# Stepwise mutation of a nanobody against a Flavobacterium response regulator

The target was a response regulator receiver domain-containing protein from an unclassified Flavobacterium.

Target sequence: MKSFNNNYSFLIADHHAVVRLGIAEMMKESLRSITIYESDTIVDTFKILKETRIDFMILGVNFPETDGVISVVNIKKIQPGIKILIFSDYNKDIYEKRYLNAGASLYINKISGEKEIKLMLKNIIVAGQN

Starting nanobody (VHH), numbered sequentially along the chain: QVQLQESGGGLVQPGGSLRLSCAASGSTSSISNNGWYRQAPGKQRELVAAILGASITAYADSVKGRFTISRDNAKNTVYLQMNSLKPEDTAVYYCTAEGRFSKDEYWGQGTQVTVSS

Folding the sequences together gives this model.
């Protein structure tokens, strides 16, 4: 069995430090060989994206400065190959299509169990490589 | 709106334990995430524990294995169990709450924890 020693870059963009800490620790527990960047404003998010190649992005939906769907569109303009994962409390049945149509790769509702979310993260990394 | 009140701080010897409580009142059904911050004299405020949604918990490296965050939704109360306390844990501890559909972040007034011989 081959060991894949990839060092994927992730950006966690959410204006709440509580959310960033929770997501970052969950990712470290479920993923290996990752580099995690963080941003707490949409302006800093765009600055990072213009300066750093980001493989996967965890995007919060409650930035004070802008609408989350609009943010997805703008992020994809800066890095078209980025894989955007939405973490949200909002009802998936209502909001998922809007985010996916805007270019997000996955919509994750926090009411999914932690183990299920970790599996989704592992799967999207595999899919993003191939 | 949400109001938060911390309690349970105090003076404790190194190696001791304390349990902080954070009681929430007001529009508490809108809360999705909670956190505990601390600020020691002369230092920047730091996030030490987080609970997201129903069950995702995380901790700063400096407290991992010693501190446990939990939430009792029936009592609208978040707890921080602090074990194996060290002098460097001395700080004012603040609890926070974040709204599910709001961009607001709410803060308690803080409770002092002092770890000293």
């Amino acid at each position: 069995m081959k060991s894949f020693n990839n060092n994927y870059s992730f950006l966690i963009a959410d204006h709440h430090a509580v959310v960033r800490l929770g997501i970052a620790e969950m990712m470290k527990e479920s993923l290996r060989s990752i580099t995690i960047y963080e941003s707490d404003t949409i302006v800093d998010t765009f600055k990072i994206l213009k300066e750093t190649r980001i493989d996967f992005m965890i995007l919060g939906v409650n930035f004070p400065e802008t609408d989350g769907v609009i943010s997805v569109v703008n992020i994809k303009k800066i890095q078209p190959g980025i894989k955007i994962l939405i973490f949200s409390d909002y009802n998936k049945d209502i909001y998922e299509k809007r985010y996916l149509n805007a270019g997000a790769s996955l919509y994750i509702n926090k009411i999914s169990g932690e183990k299920e979310i970790k599996l989704m993260l592992k799967n999207i990394i595999v899919a993003g490589q191939n | 709106q949400v109001q938060l009140q911390e309690s349970g701080g105090g003076l404790v010897q190194p190696g001791g334990s304390l349990r902080l409580s954070c009681a929430a009142s007001g529009s508490t059904s809108s809360i999705s995430n909670n956190g505990w911050y601390r600020q020691a004299p002369g230092k920047q405020r730091e996030l030490v524990a987080a609970i997201l949604g129903a069950s995702i918990t995380a901790y700063a490296d400096s407290v991992k294995g010693r501190f446990t965050i939990s939430r009792d939704n029936a009592k609208n109360t978040v707890y921080l169990q602090m074990n194996s306390l060290k002098p460097e844990d001395t700080a004012v501890y603040y609890c926070t709450a974040e709204g599910r559909f709001s961009k607001d972040e709410y803060w308690g007034q803080g409770t002092q924890v002092t770890v000293s011989s």

All structures and binding outcomes reported here were computed, and none was measured.

## 1. Ser32→Glu/Thr96→Ile

Ser32→Glu/Thr96→Ile, in CDR1 and CDR3 of the binder, was predicted to destabilize the complex. Ser32 had formed a hydrogen bond with Asp89 in a target loop, whereas glutamate made only marginal contact there. Ile96 rested against target Val18, which threonine had merely grazed. Replacing a hydroxyl with a negative charge near an aspartate probably cost more than the new nonpolar contact returned, although the mutations were not tested separately. The starting sequence remained the working design.

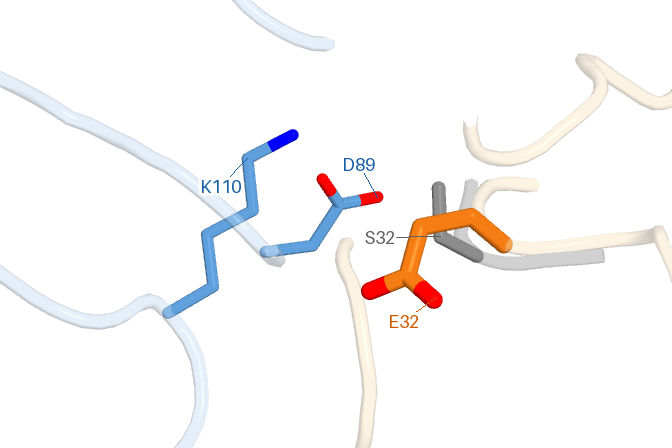
Ser32→Glu beside target Asp89 and Lys110, with the old side chain in gray, the new one in orange and target residues in blue. The close-ups each come from a single predicted structure, whose polar contacts are dashed; only those that persist from model to model count as bonds in the text.

## 2. Ala50→Val/Phe101→Tyr

The model found Ala50→Val/Phe101→Tyr to be tolerated, with no clear gain. In CDR2, valine kept alanine's contact with target Val18 and also reached Leu21 on the same helix. In CDR3, tyrosine lay against target Tyr90 as phenylalanine had, and its hydroxyl found no new partner. Both mutations preserved the character of the existing contacts, which may explain the unchanged result. Neither was kept.

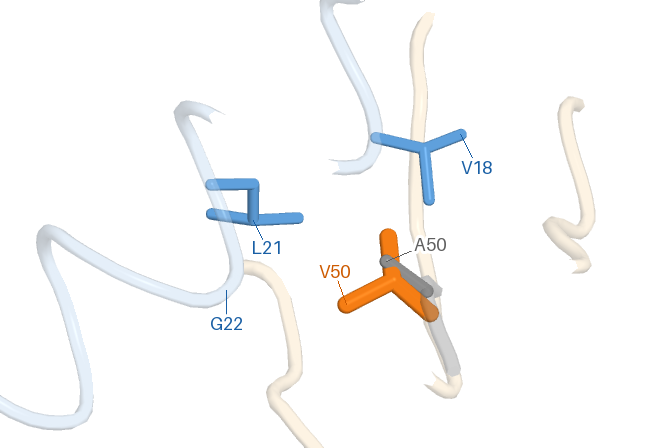
Ala50→Val near target Val18, Leu21 and Gly22.

## 3. Leu52→Tyr

With Leu52→Tyr in CDR2, the nanobody was less likely to bind, by the model. Leucine had covered target Val18, Val19 and Gly22, a nonpolar stretch of helix. Tyrosine retained Val19, reached Lys110 and hydrogen-bonded to Asp89, but it gave up Val18 and Gly22. Framework Leu47 of the binder also lost contact with target Ala17. The long ring apparently fitted this surface less well than an aliphatic side chain, despite its added hydrogen bond. Leu52 was retained.

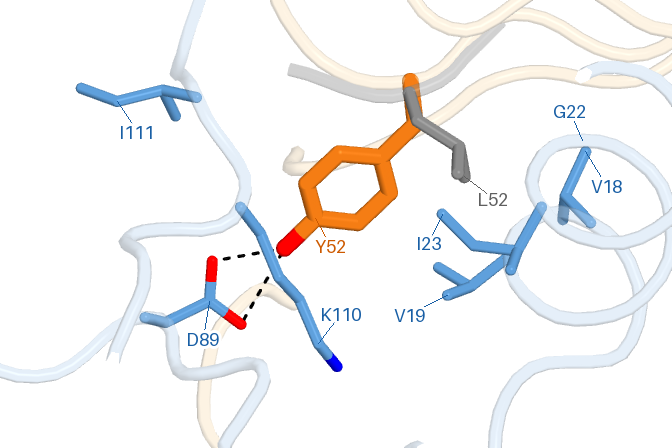
Leu52→Tyr among target Val18, Val19, Gly22, Asp89 and Lys110.

## 4. Ala54→Pro/Ser55→Asp

Ala54→Pro/Ser55→Asp in CDR2 was predicted to stabilize the complex. Alanine had made no consistent contact, and serine had only brushed target Glu114. Pro54 now sat against target Ile111, while Asp55 met Gly113 and Glu114 and hydrogen-bonded to the Glu114 backbone. Nearby, binder Leu52 gained contact with target Phe87, and binder Ile56 with Gly22.

Proline restricts a loop's flexibility, and aspartate readily accepts hydrogen bonds from backbone amides, so the pair may have seated CDR2 more firmly. Their separate contributions could not be resolved. Both entered the working design.

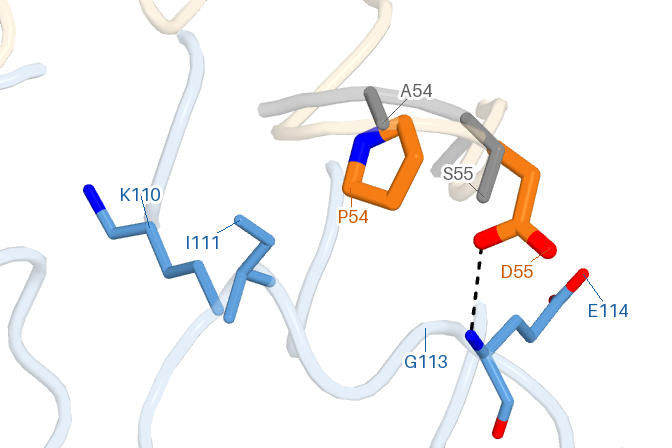
Ala54→Pro/Ser55→Asp facing target Lys110, Ile111, Gly113 and Glu114.

## 5. Lys103→Gly

Lys103→Gly in CDR3 scored level with the working design. Lysine had lain along target Asn62, Phe63 and Pro64, with a hydrogen bond to the Phe63 backbone. Glycine lost these contacts but formed a backbone hydrogen bond to target His16, and the backbone of binder Phe101 gained one to Tyr90. The lysine side chain therefore seemed dispensable, perhaps because the loop could compensate through its main chain. The mutation was not adopted.

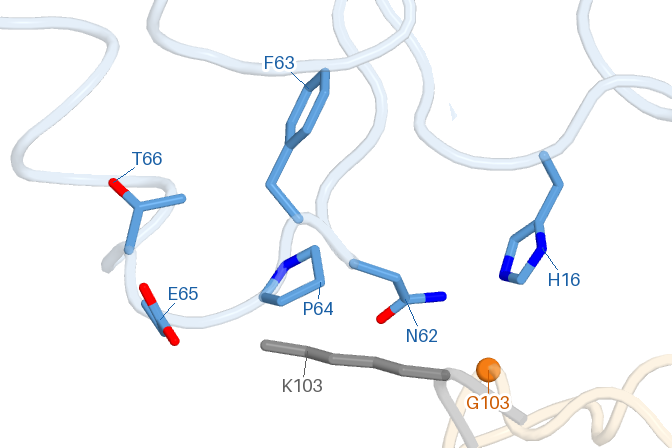
Lys103→Gly beside target His16, Asn62, Phe63 and Pro64.

## 6. Ala50→Val/Arg100→Asn

Predicted binding was essentially unchanged by Ala50→Val/Arg100→Asn. Val50 again added target Leu21 to its contact with Val18. In CDR3, asparagine stayed against target Asp89 as arginine had. Arg100 formed no salt bridge with that aspartate in the working design at this stage, which may be why removing its charge had no evident cost. The working design stayed as it was.

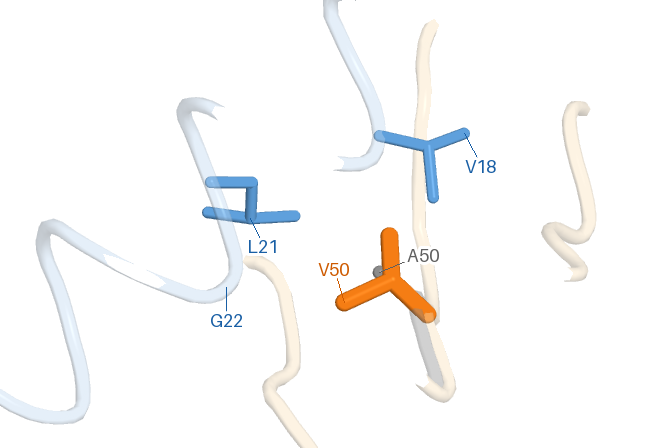
Ala50→Val shown with target Val18, Leu21 and Gly22.

## 7. Ala50→Met/Ala58→Trp

Ala50→Met/Ala58→Trp, both in CDR2, was predicted to be severely damaging. Methionine touched target Gly22 as well as Val18, and tryptophan occupied alanine's place against Leu21 and Glu25. Around them, binder Leu47 lost target Ala17 and Leu21, and binder Leu52 lost Val18. New contacts from binder Asn33, Arg100 and Lys103 did not make up the difference.

Two large side chains on a closely fitting face probably displaced their neighbors from the target helix, although neither could be blamed individually. Both alanines were retained.

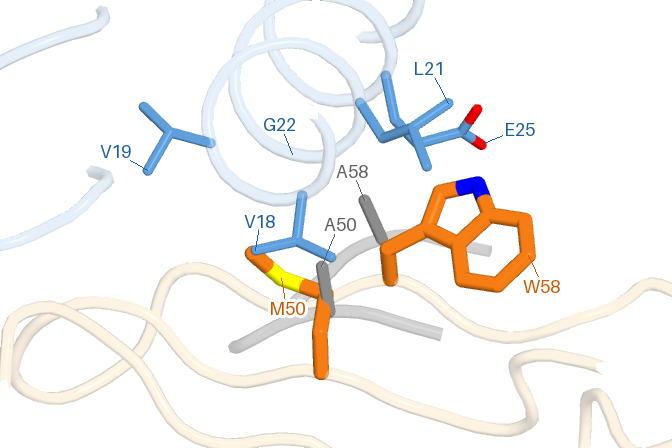
Ala50→Met/Ala58→Trp along the target helix bearing Val18, Leu21, Gly22 and Glu25.

## 8. Lys103→Pro

Lys103→Pro made the nanobody more likely to bind, by the model. Proline kept the contact with target Pro64 but lost those with Asn62 and Phe63, including the hydrogen bond. The gains lay elsewhere in CDR3. Binder Arg100 formed a salt bridge with target Asp89 and a backbone hydrogen bond to Asn62, and binder Glu105 hydrogen-bonded to His16.

Because glycine had also removed the lysine side chain without any benefit, the gain plausibly came from proline holding the loop in a shape that suited its neighbors. Pro103 was carried forward.

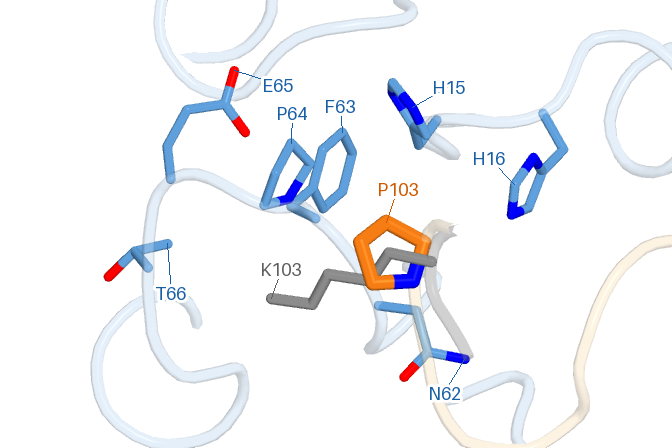
Lys103→Pro near target His15, His16, Asn62, Phe63 and Pro64.

## 9. Ala58→Pro

Ala58→Pro in CDR2 was predicted to be neutral. Proline kept target Leu21 and Glu25 and added Gly22. Binder Asn33 gained target Val18, Leu52 reached Lys110, and the Tyr59 backbone hydrogen-bonded to Glu25. In exchange, binder Leu52 lost Val18 and Glu105 lost its hold on His16. A compact ring evidently fitted here, with gains and losses that appeared to cancel. Ala58 stayed in the working design.

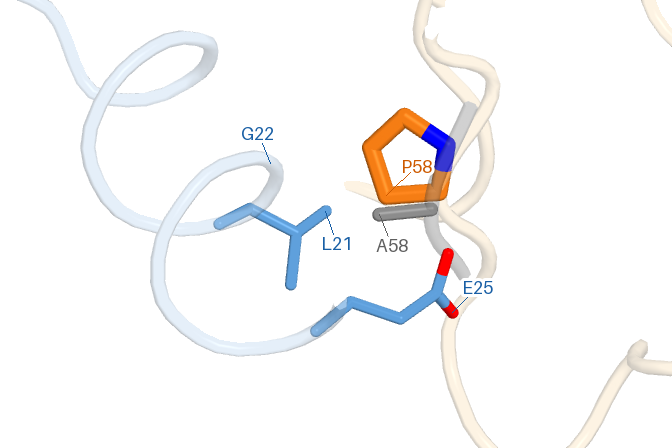
Ala58→Pro against target Leu21, Gly22 and Glu25.

## 10. Gly35→Ser/Gly99→Glu

Gly35→Ser/Gly99→Glu, in CDR1 and CDR3, scored far below the working design. Position 35 remained only lightly in touch with target Val18, and position 99 lost its slight contact with Asn62. The larger changes were indirect: binder Arg100 lost both the Asp89 salt bridge and the Asn62 hydrogen bond, and binder Pro103 left target Pro64. Binder Asp55 also came close to the like charge of target Glu114.

Glycine permits tight packing and backbone angles that other residues disfavor, so one or both glycines may have been needed to position CDR3. The pair of mutations was discarded.

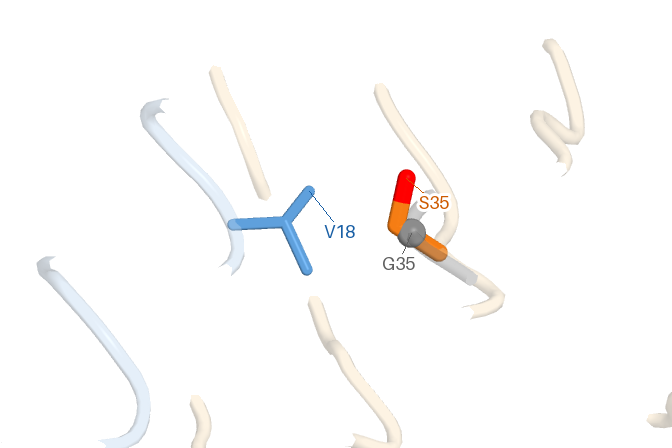
Gly35→Ser near target Val18.

## 11. Ala50→Trp/Pro103→Asn

The model predicted that Ala50→Trp/Pro103→Asn would greatly destabilize the complex. Alanine had touched target Val18 and proline had touched Pro64, but the mutant could not be placed reliably on the target, so no new contacts could be assigned. Crowding at position 50 and loss of the proline's restraint on CDR3 were both plausible causes. Neither mutation was taken forward.

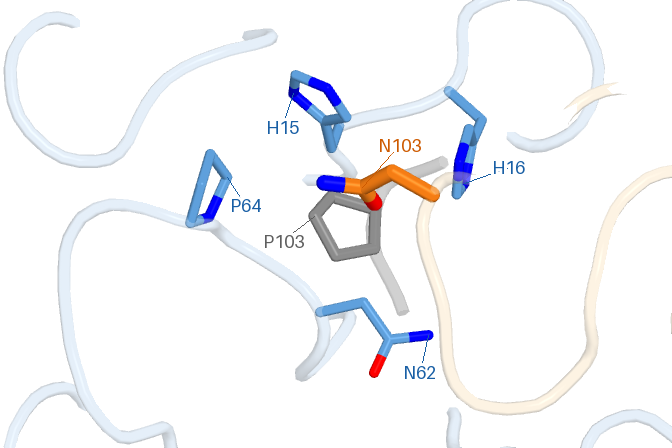
Pro103→Asn with target His15, His16, Asn62 and Pro64.

## 12. Glu105→Trp

Glu105→Trp in CDR3 was predicted to be damaging. Like glutamate, tryptophan lay against target His16 and hydrogen-bonded to it. It also reached Val18, as did framework Tyr37 of the binder. However, binder Glu98 lost Val18, Leu52 lost Phe87, and Arg100 lost its backbone hydrogen bond to Asn62. The bulky ring seemed to gain local contact at the expense of the wider fit, and Glu105 was retained.

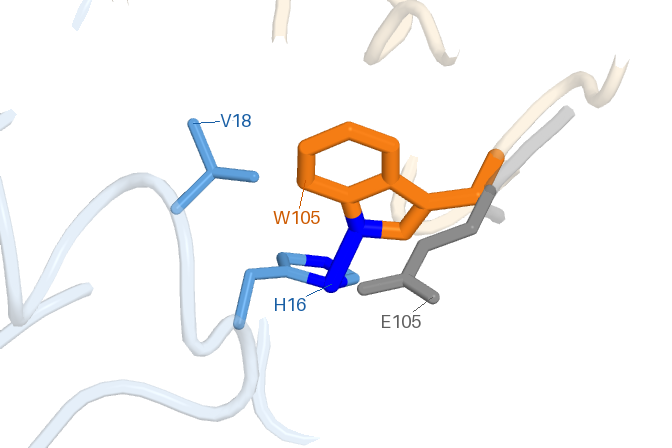
Glu105→Trp beside target His16 and Val18.

## 13. Tyr59→Phe

Tyr59→Phe in CDR2 scored about the same as the working design. Both rings made only glancing contact with target Leu21 and Glu25, suggesting that the hydroxyl contributed little at this edge of the interface. Binder Glu105 lost some contact with target His16, with no apparent penalty. The mutation was not kept.

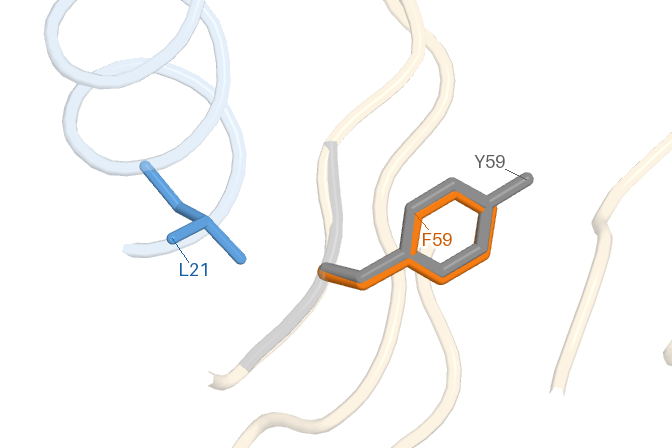
Tyr59→Phe near target Leu21.

## 14. Asp55→Phe

Asp55→Phe left the nanobody less likely to bind, according to the model. Aspartate had fitted against target Gly113 and Glu114 and hydrogen-bonded to the Glu114 backbone. Phenylalanine could not form that bond and only skimmed Ile111, Ser112 and Gly113, while binder Ile56 lost target Gly22. This site appeared to favor a short hydrogen-bond acceptor over a large nonpolar ring, even beside an acidic target residue. The working design kept Asp55.

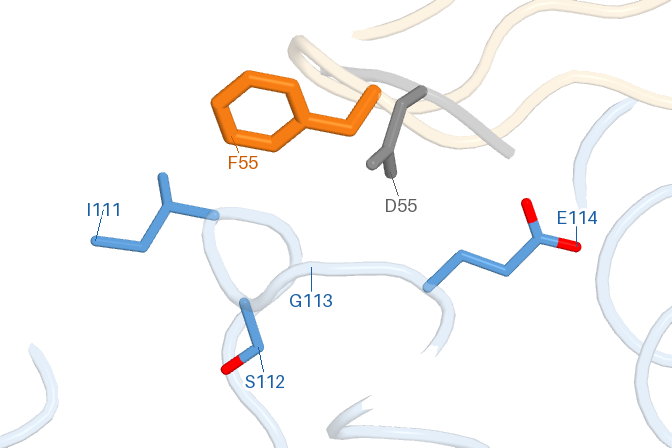
Asp55→Phe facing target Ile111, Ser112, Gly113 and Glu114.

## 15. Arg100→Gln/Ser102→Arg

Arg100→Gln/Ser102→Arg in CDR3 was predicted to destabilize the complex. Glutamine preserved the backbone hydrogen bond to target Asn62 and stayed against Asp89, but a hydrogen bond to the Asp89 backbone replaced the salt bridge. Arg102, like serine, hardly engaged target His16 or Asn62. Binder Phe101 lost contact with Asp89, and Glu105 detached from His16.

A neutral residue at position 100 had been tolerated in step 6, before the salt bridge appeared. The charge may have mattered more once Pro103 was present, although Arg102 could also have disturbed the loop. Both mutations were dropped.

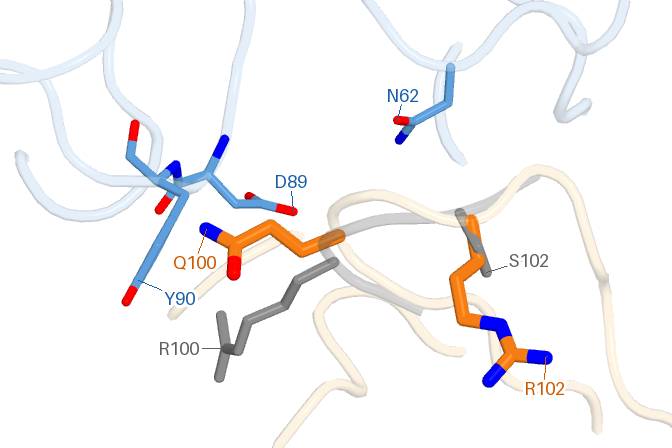
Arg100→Gln/Ser102→Arg near target Asn62, Asp89 and Tyr90.

## 16. Leu52→Val

Leu52→Val in CDR2 was predicted to be advantageous. Valine kept target Val18, Val19 and Phe87, gave up Gly22 and gained Lys110. That exchange alone did not clearly explain the improvement. Together with the poorer result for tyrosine, it suggested that a compact aliphatic side chain suited this nonpolar site best. Val52 joined the working design.

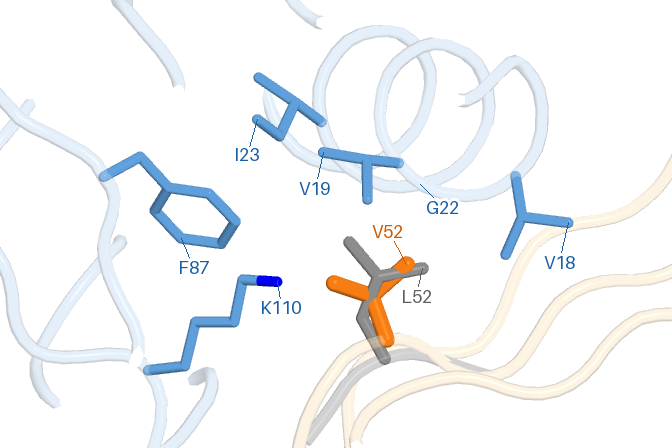
Leu52→Val among target Val18, Val19, Gly22, Phe87 and Lys110.

## Final design and features favored by the predictions

The best design carried Leu52→Val/Ala54→Pro/Ser55→Asp/Lys103→Pro. It scored far above the starting nanobody, and its interface was predicted with confidence.

Final sequence: QVQLQESGGGLVQPGGSLRLSCAASGSTSSISNNGWYRQAPGKQRELVAAIVGPDITAYADSVKGRFTISRDNAKNTVYLQMNSLKPEDTAVYYCTAEGRFSPDEYWGQGTQVTVSS

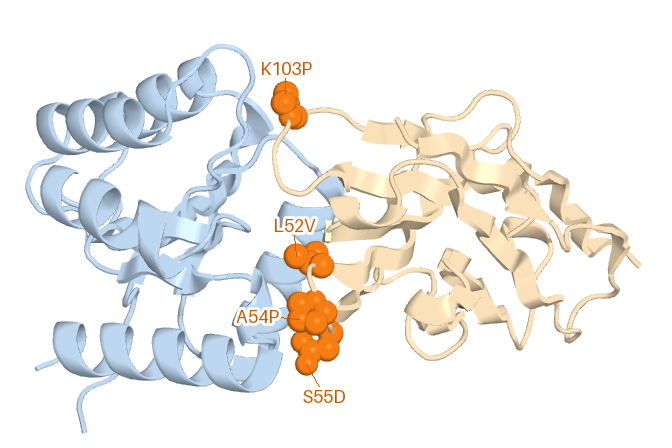
The final complex, with the target in pale blue, the binder in pale orange and side chains that differ from the start as orange spheres.

The predictions favored small or aliphatic side chains against the target helix running from Ala17 to Met26. Binder Leu47, Ala50, Val52, Ile56 and Ala58 covered this face, with Val52 also reaching Phe87 and Lys110, and framework Lys64 formed a salt bridge with target Glu25. Valine at 50 and proline at 58 were tolerated. Beside the helix, the favored pairing was binder Pro54 against target Ile111 and Asp55 at the Glu114 backbone.

The target's loops were best matched by polar partners and an apparently well-restrained CDR3. Binder Ser32 and Arg100 engaged target Asp89, Phe101 met Tyr90, Glu98 and Glu105 met His16, and Pro103 lay against His15 and Pro64.

The predictions disfavored aromatic rings at binder positions 52, 55 and 105. On the evidence of paired mutations, they also argued against large residues at 50 and 58, an acid at 32, replacing Gly35 and Gly99, and removing the Arg100 charge once its salt bridge had formed. Overall, they favored compact side chains that preserved neighboring contacts over larger ones that added contacts of their own.